Scientist: The target is a rhodanese domain protein from Shewanella.

Target sequence: MEYPLVSTQWLEAHLTDPHLVLLDASMETVIGKEPLVYDEPICIPRSRRFDLESVFCDKTSTQIHALPTFEQFSQGIAQLGIEADSVIVIYDNQGIYSAPRAWWTFKVMGFNRVYVLDGGLPQWIEEDCITSSPHRVIKPKASITARRISIH

Starting minibinder: MTRRELREEIVQAWDRLLLDMAARLAEMIAAGASFEAINDAMNETQQKAQKITEKNNELIRSSRRR

Predicted complex (target, then binder):
């Protein structure tokens, strides 16, 4: 049985693994609790934004945060540079709050190598792991393609 | 209970919650549940995850004030 959580130590050791795709599933709106507030935008290095509110959501549904269609999901993960052999780790900035929704979305779509970061960003910071400040702009595919072309 | 033991309990609770919900989603899909019902179940489970997360966040706050 494969457990969904991975430790902060594991993630820190694998941050530069080319098969690793790290996703920040933080939502802008926090419902049902007082949000943890950050003085400045903070993320884990090399993370890519996984936008549950506007990208990975079926906007044609009357339901808020409806699961994306397969086509929306497929297009979204292609833009994120996710491939069949990717190892996906998901976190959010409230601990483990919105990351489970992203994790379930991947599971429903047939991905098995998807995990949630133990304790999310708060635990990462508590353990004094490396952080990035703000808005690492991840070029979809073009950035990854350019790096692979250079390597050859 | 030591701090380490409490952390292990929290991690296990998160693992069980996520796995149980994945199994429930698979059953709901196989039974033809509506997307509305699936989203409701996900929202309910997210609320349970928040309770576990608040225990961990309290541990973080109590260990150091930064």
């Amino acid at each position: 049985m494969e457990y969904p959580l991975v430790s902060t130590q594991w993630l820190e050791a694998h941050l530069t693994d080319p098969h690793l795709v790290l996703l920040d599933a933080s939502m802008e709106t926090v419902i049902g609790k007082e949000p943890l507030v950050y003085d400045e935008p903070i993320c884990i290095p090399r993370s890519r934004r996984f936008d549950l509110e506007s990208v990975f959501c079926d906007k044609t549904s009357t339901q808020i945060h409806a699961l994306p269609t397969f086509e929306q999901f497929s297009q979204g993960i292609a833009q994120l540079g996710i491939e069949a052999d990717s190892v996906i780790v998901i976190y959010d900035n409230q601990g483990i709050y919105s990351a489970p929704r992203a994790w379930w979305t991947f599971k429903v779509m047939g991905f098995n190598r998807v995990y949630v970061l133990d304790g999310g960003l708060p635990q990462w910071i508590e353990e004094d792991c490396i952080t990035s400040s703000p808005h690492r702009v991840i070029k979809p595919k073009a950035s990854i393609t350019a790096r692979r072309i250079s390597i050859h | 209970m030591t701090r380490r033991e409490l952390r292990e309990e929290i991690v296990q609770a998160w693992d069980r919650l996520l796995l149980d919900m994945a199994a429930r989603l698979a059953e709901m899909i196989a039974a033809g549940a509506s997307f509305e019902a699936i989203n409701d179940a996900m929202n309910e489970t997210q609320q349970k995850a928040q309770k576990i997360t608040e225990k961990n966040n309290e541990l973080i706050r109590s260990s150091r004030r930064r």

All structures and outcomes here are computed predictions, untested by experiment.

The first trial is M21L. In the binder's first helix, Met21 rests against the target's Trp104. Would you expect this change to destabilise the complex?

Colleague: Yes, it is likely destabilised by a lot. Leucine still touches Trp104, but the binder's Trp14 and Asp15 lose contact with the target's Leu5. Perhaps the branched side chain fits less easily than flexible methionine and shifts the helix. The starting design remains the parent.

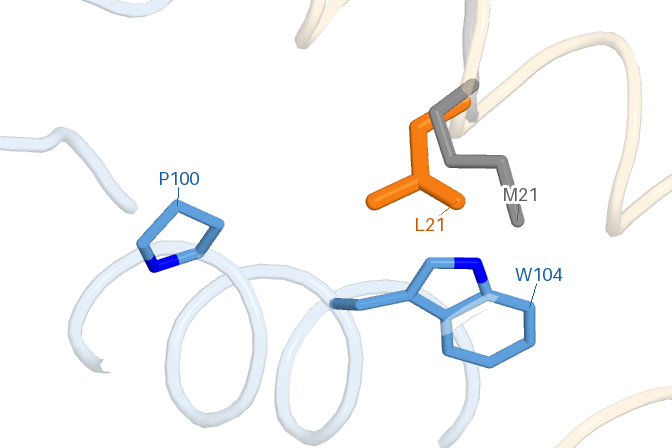
M21L beside target Pro100 and Trp104, with the old side chain gray, the new one orange and target residues blue. The close-ups each come from a single predicted structure, whose polar contacts are dashed; the text goes by what most predictions agree on, which may be fewer bonds.

Scientist: Consider L19M. Leu19, on the same helix, touches the target's Met1, Tyr3 and Pro4. Does the change raise, lower or preserve binding?

Colleague: It is predicted to preserve it. Methionine keeps Tyr3 and Pro4, suggesting that either hydrophobic side chain serves. The parent keeps leucine.

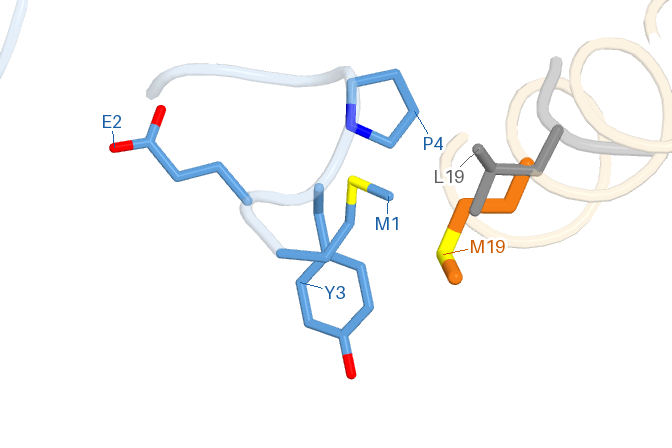
L19M with target Met1, Glu2, Tyr3 and Pro4.

Scientist: Next door, Leu18 sits among the target's Pro4, Pro100, Trp103 and Val116. How would you characterise the effect of L18E?

Colleague: Very unfavourable: predicted binding suffers greatly, and no reliable bound arrangement emerges. Burying a carboxylate among these nonpolar groups probably strips away its water without offering a compensating partner.

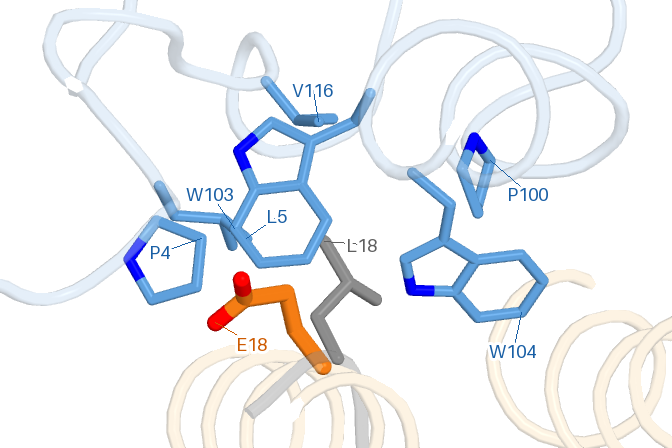
L18E laid onto the parent's pose, with target Pro4, Pro100, Trp103 and Val116.

Scientist: Trp14, also in the first helix, covers the target's Leu5, Ile96, Asp118 and Gly119. Would W14I destabilise the complex?

Colleague: Yes, severely, in the prediction. Isoleucine reaches Leu5 and Ile96 but not Asp118 or Gly119, and the binder's Asp15 loses its hold on Leu5. A small hydrophobic side chain apparently cannot replace the broad indole ring.

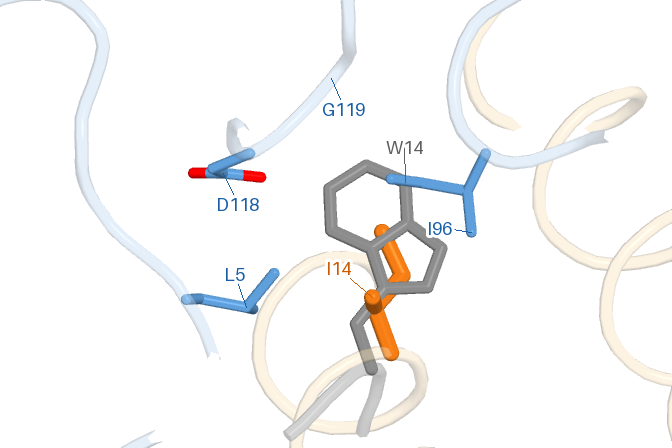
W14I with target Leu5, Ile96, Asp118 and Gly119.

Scientist: Further along, Ala22 lies against the target's Trp103. What does A22K do to binding?

Colleague: It is expected to lower it sharply, and the binder's placement becomes uncertain. There may be little room for more than a methyl group, and lysine would also bring positive charge near the target's Lys107.

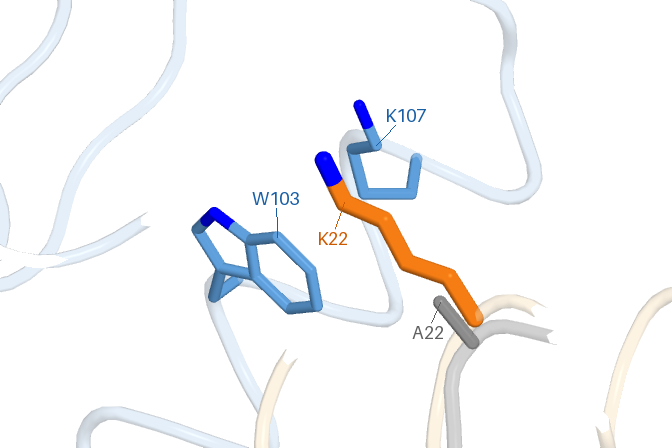
A22K laid onto the parent's pose, with target Trp103 and Lys107.

Scientist: In the second helix, Asn43 hydrogen bonds to the target's Arg101. Characterise the effect of N43D.

Colleague: Favourable: modelled binding improves. Aspartate forms a salt bridge with Arg101, plausibly helping by adding a complementary charge in nearly the same shape. The binder's Asn57 also gains a hydrogen bond to the backbone of the target's Gln94. This design becomes the parent.

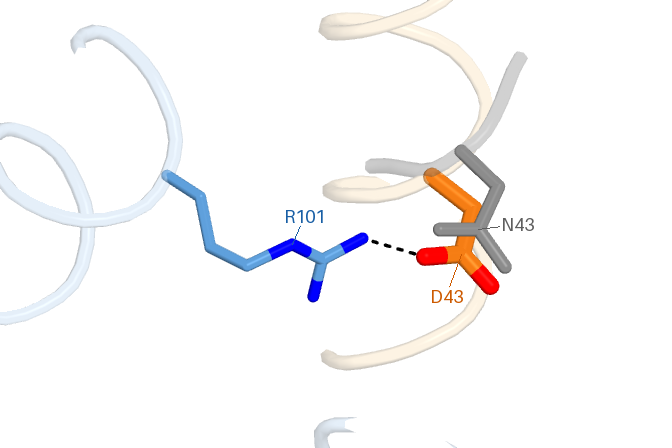
N43D with target Arg101.

Scientist: Back in the first helix, Val11 only grazes the target's Leu5 and Asp118. Would you expect V11S to destabilise the complex?

Colleague: Yes, it is likely destabilised. Serine gains a hydrogen bond to Asp118, but the binder's Trp14 loses Leu5, and Asp15 loses its hydrogen bond to that residue's backbone. Valine may support this neighbouring arrangement despite touching so little itself.

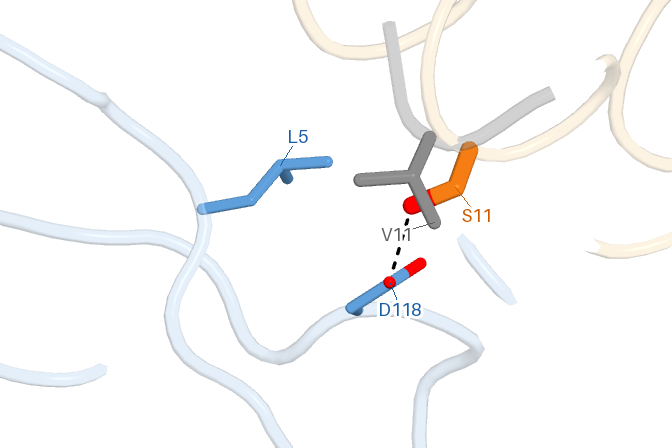
V11S with target Leu5 and Asp118.

Scientist: Consider R7K. Arg7, near the start of that helix, forms a salt bridge with the target's Asp118 and touches Gln123. Is binding raised, lowered or preserved?

Colleague: Greatly lowered, by prediction. Lysine hydrogen bonds to Gln123, but the salt bridge disappears, as do the contacts from the binder's Trp14 and Asp15 noted in the previous trial. Charge alone seems insufficient; arginine's reach and forked tip probably matter.

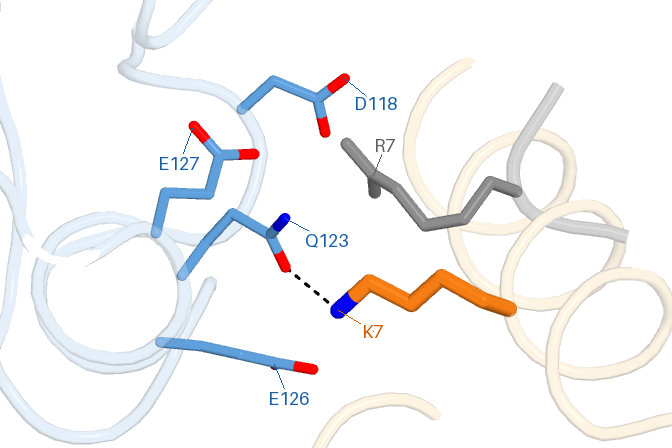
R7K with target Asp118, Gln123, Glu126 and Glu127.

Scientist: In the current parent, Trp14 contacts the target's Leu5, Ile96 and Gly119. How would you characterise W14R?

Colleague: Strongly unfavourable for predicted binding. The new arginine touches Ile96 and pairs with Asp118, but loses Leu5 and Gly119. Meanwhile the binder's Arg7 gives up its own bridge to Asp118, and Asp15 ends up near that like charge. As with isoleucine, losing the ring's broad coverage seems costly.

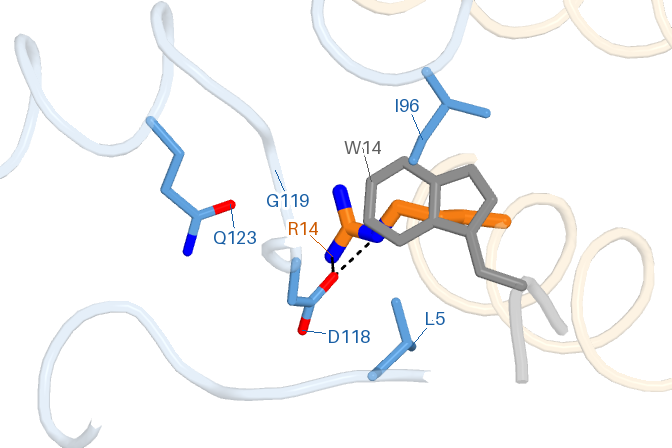
W14R with target Leu5, Ile96, Asp118 and Gly119.

Scientist: The binder's Asp15 lies against the target's Tyr3, Pro4 and Leu5 and hydrogen bonds to the Leu5 backbone. Would D15F destabilise the complex?

Colleague: Yes, that is the prediction. Phenylalanine keeps Tyr3 and Pro4 but cannot make the hydrogen bond, and both it and the binder's Trp14 lose Leu5. Aromatic packing apparently doesn't compensate for that polar anchor.

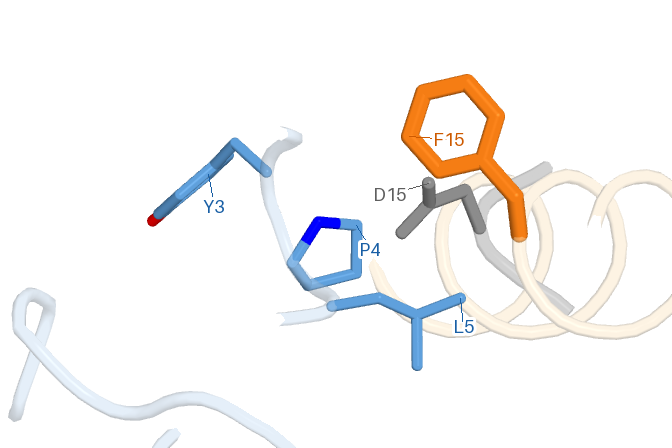
D15F with target Tyr3, Pro4 and Leu5.

Scientist: Consider D15L, at that same position beside the target's Tyr3, Pro4 and Leu5. Which way does binding go?

Colleague: Down, as computed. Leucine touches Glu2 and Leu5, giving up Tyr3, Pro4 and the hydrogen bond. It resembles aspartate in shape, so the missing carboxylate is a likely cause.

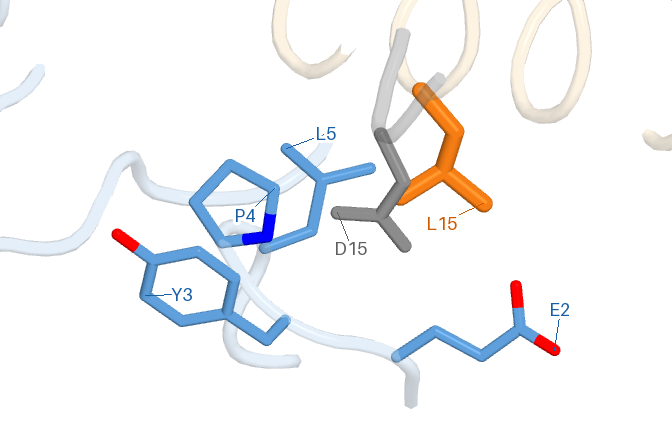
D15L with target Glu2, Tyr3, Pro4 and Leu5.

Scientist: D15E keeps the carboxylate that meets the target's Leu5 backbone and lengthens the side chain. What is its effect?

Colleague: Unfavourable: predicted binding suffers. Glutamate touches only the target's Tyr3, and the hydrogen bond is gone. Taken together, these variants suggest that the site needs a hydrogen bond acceptor at aspartate's particular length.

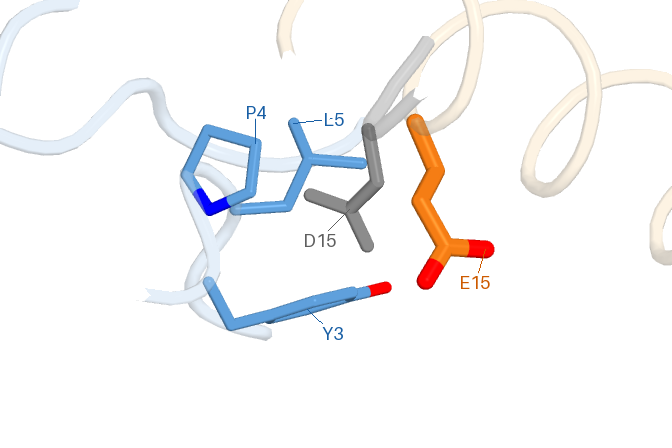
D15E with target Tyr3, Pro4 and Leu5.

Scientist: Later in the first helix, Leu25 nestles against the target's Trp104, Lys107 and Val108. Would you expect L25R to destabilise the complex?

Colleague: Yes, it is likely destabilised drastically, with no dependable binding geometry. Arginine would put a long, charged group on a mostly hydrophobic patch, and Lys107 may repel it too.

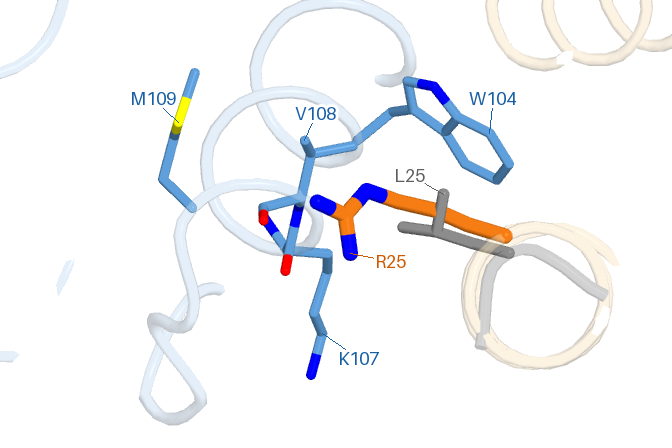
L25R laid onto the parent's pose, with target Trp104, Lys107, Val108 and Met109.

Scientist: Consider D40T. Asp40, in the second helix, hydrogen bonds to the target's Gln63. Does this raise, lower or preserve binding?

Colleague: It preserves it in the prediction. Threonine also hydrogen bonds to Gln63, so this neutral partner seems not to need a charge. The parent keeps aspartate.

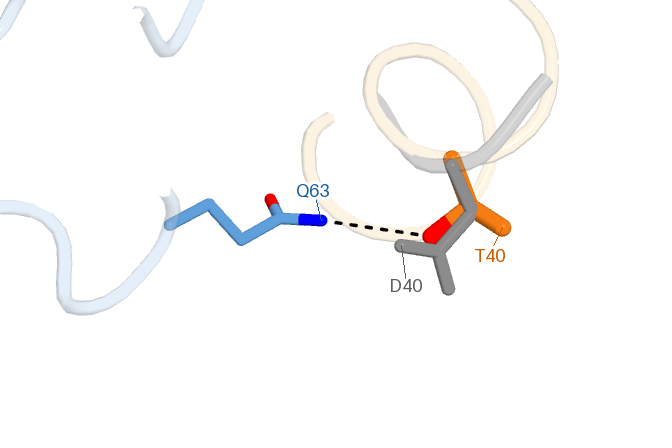
D40T with target Gln63.

Scientist: Further along that helix, Asn57 hydrogen bonds to the backbone of the target's Gln94. Characterise the effect of N57T.

Colleague: Favourable: binding is predicted to improve, and this design becomes the parent. Threonine drops that hydrogen bond and merely brushes the target's Leu36. Elsewhere, the binder's Ile38 gains a backbone hydrogen bond to the target's Trp104, while Leu18 loses contact with the target's Pro100. The contacts don't clearly explain the gain.

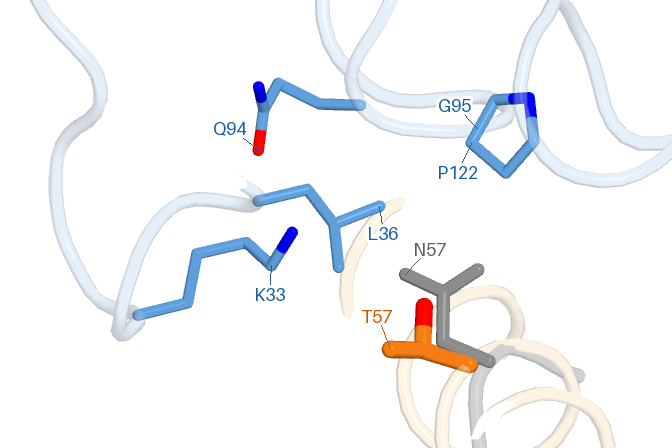
N57T with target Lys33, Leu36, Gln94, Gly95 and Pro122.

Scientist: In this parent, Asp15 still touches the target's Tyr3, Pro4 and Leu5, with its hydrogen bond to the Leu5 backbone. Would D15L destabilise this complex?

Colleague: Yes, it is likely destabilised here too. Leucine again touches Glu2 and Leu5 without the hydrogen bond, and the binder's Trp14 again loses Leu5. The preference for aspartate holds in both backgrounds, probably because of that anchor.

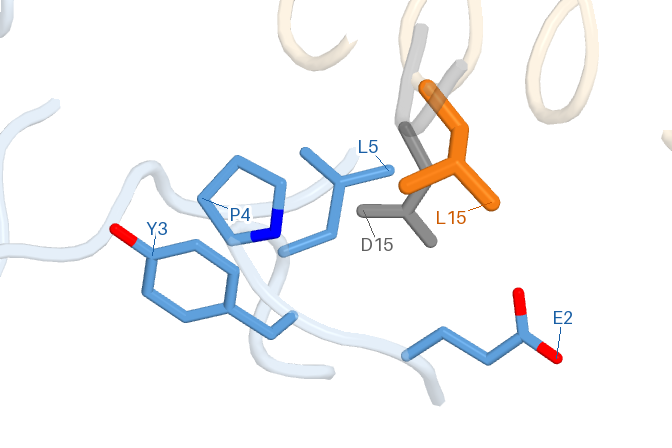
D15L with target Glu2, Tyr3, Pro4 and Leu5.

Scientist: Which design comes out best overall?

Colleague: The one carrying N43D and N57T. It is predicted to bind far better than the start, with a confidently modelled interface.

Final sequence: MTRRELREEIVQAWDRLLLDMAARLAEMIAAGASFEAINDAMDETQQKAQKITEKNTELIRSSRRR

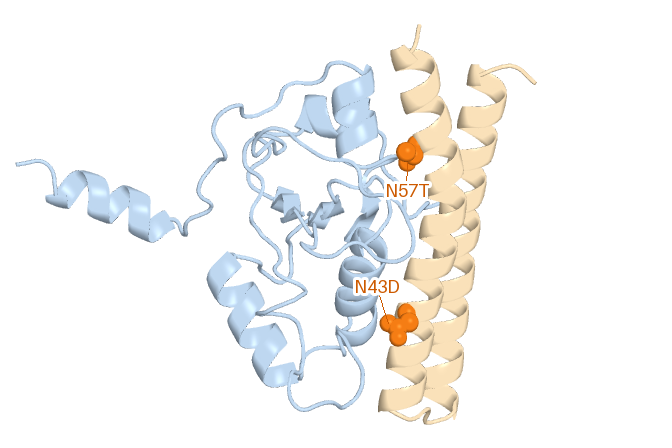
The final complex, with the target pale blue, the binder pale orange and the changed side chains as orange spheres.

Scientist: So what does this target want from a binder?

Colleague: The predictions favour a closely fitted hydrophobic face on the first helix. That means the binder's Trp14 over the target's Leu5, Ile96 and Gly119, Leu18 against Pro4, Trp103 and Val116, flexible Met21 on Trp104, small Ala22 on Trp103, and Leu25 by Trp104 and Val108. Position 19 accepts leucine or methionine, and position 11 prefers valine to serine.

Around that face, they favour precise polar partners: the binder's Arg7 for the target's Asp118, Asp15 for the Leu5 backbone, and Asp43 for Arg101. Position 40 can meet the target's Gln63 with aspartate or threonine, and position 57 prefers threonine to asparagine, for unclear reasons.

They argue against putting charges into the hydrophobic face, shrinking Trp14, or assuming that similar side chains are interchangeable at positions 7, 15 and 21. A new hydrogen bond or salt bridge is not expected to pay off if it disrupts the fit around the target's Leu5.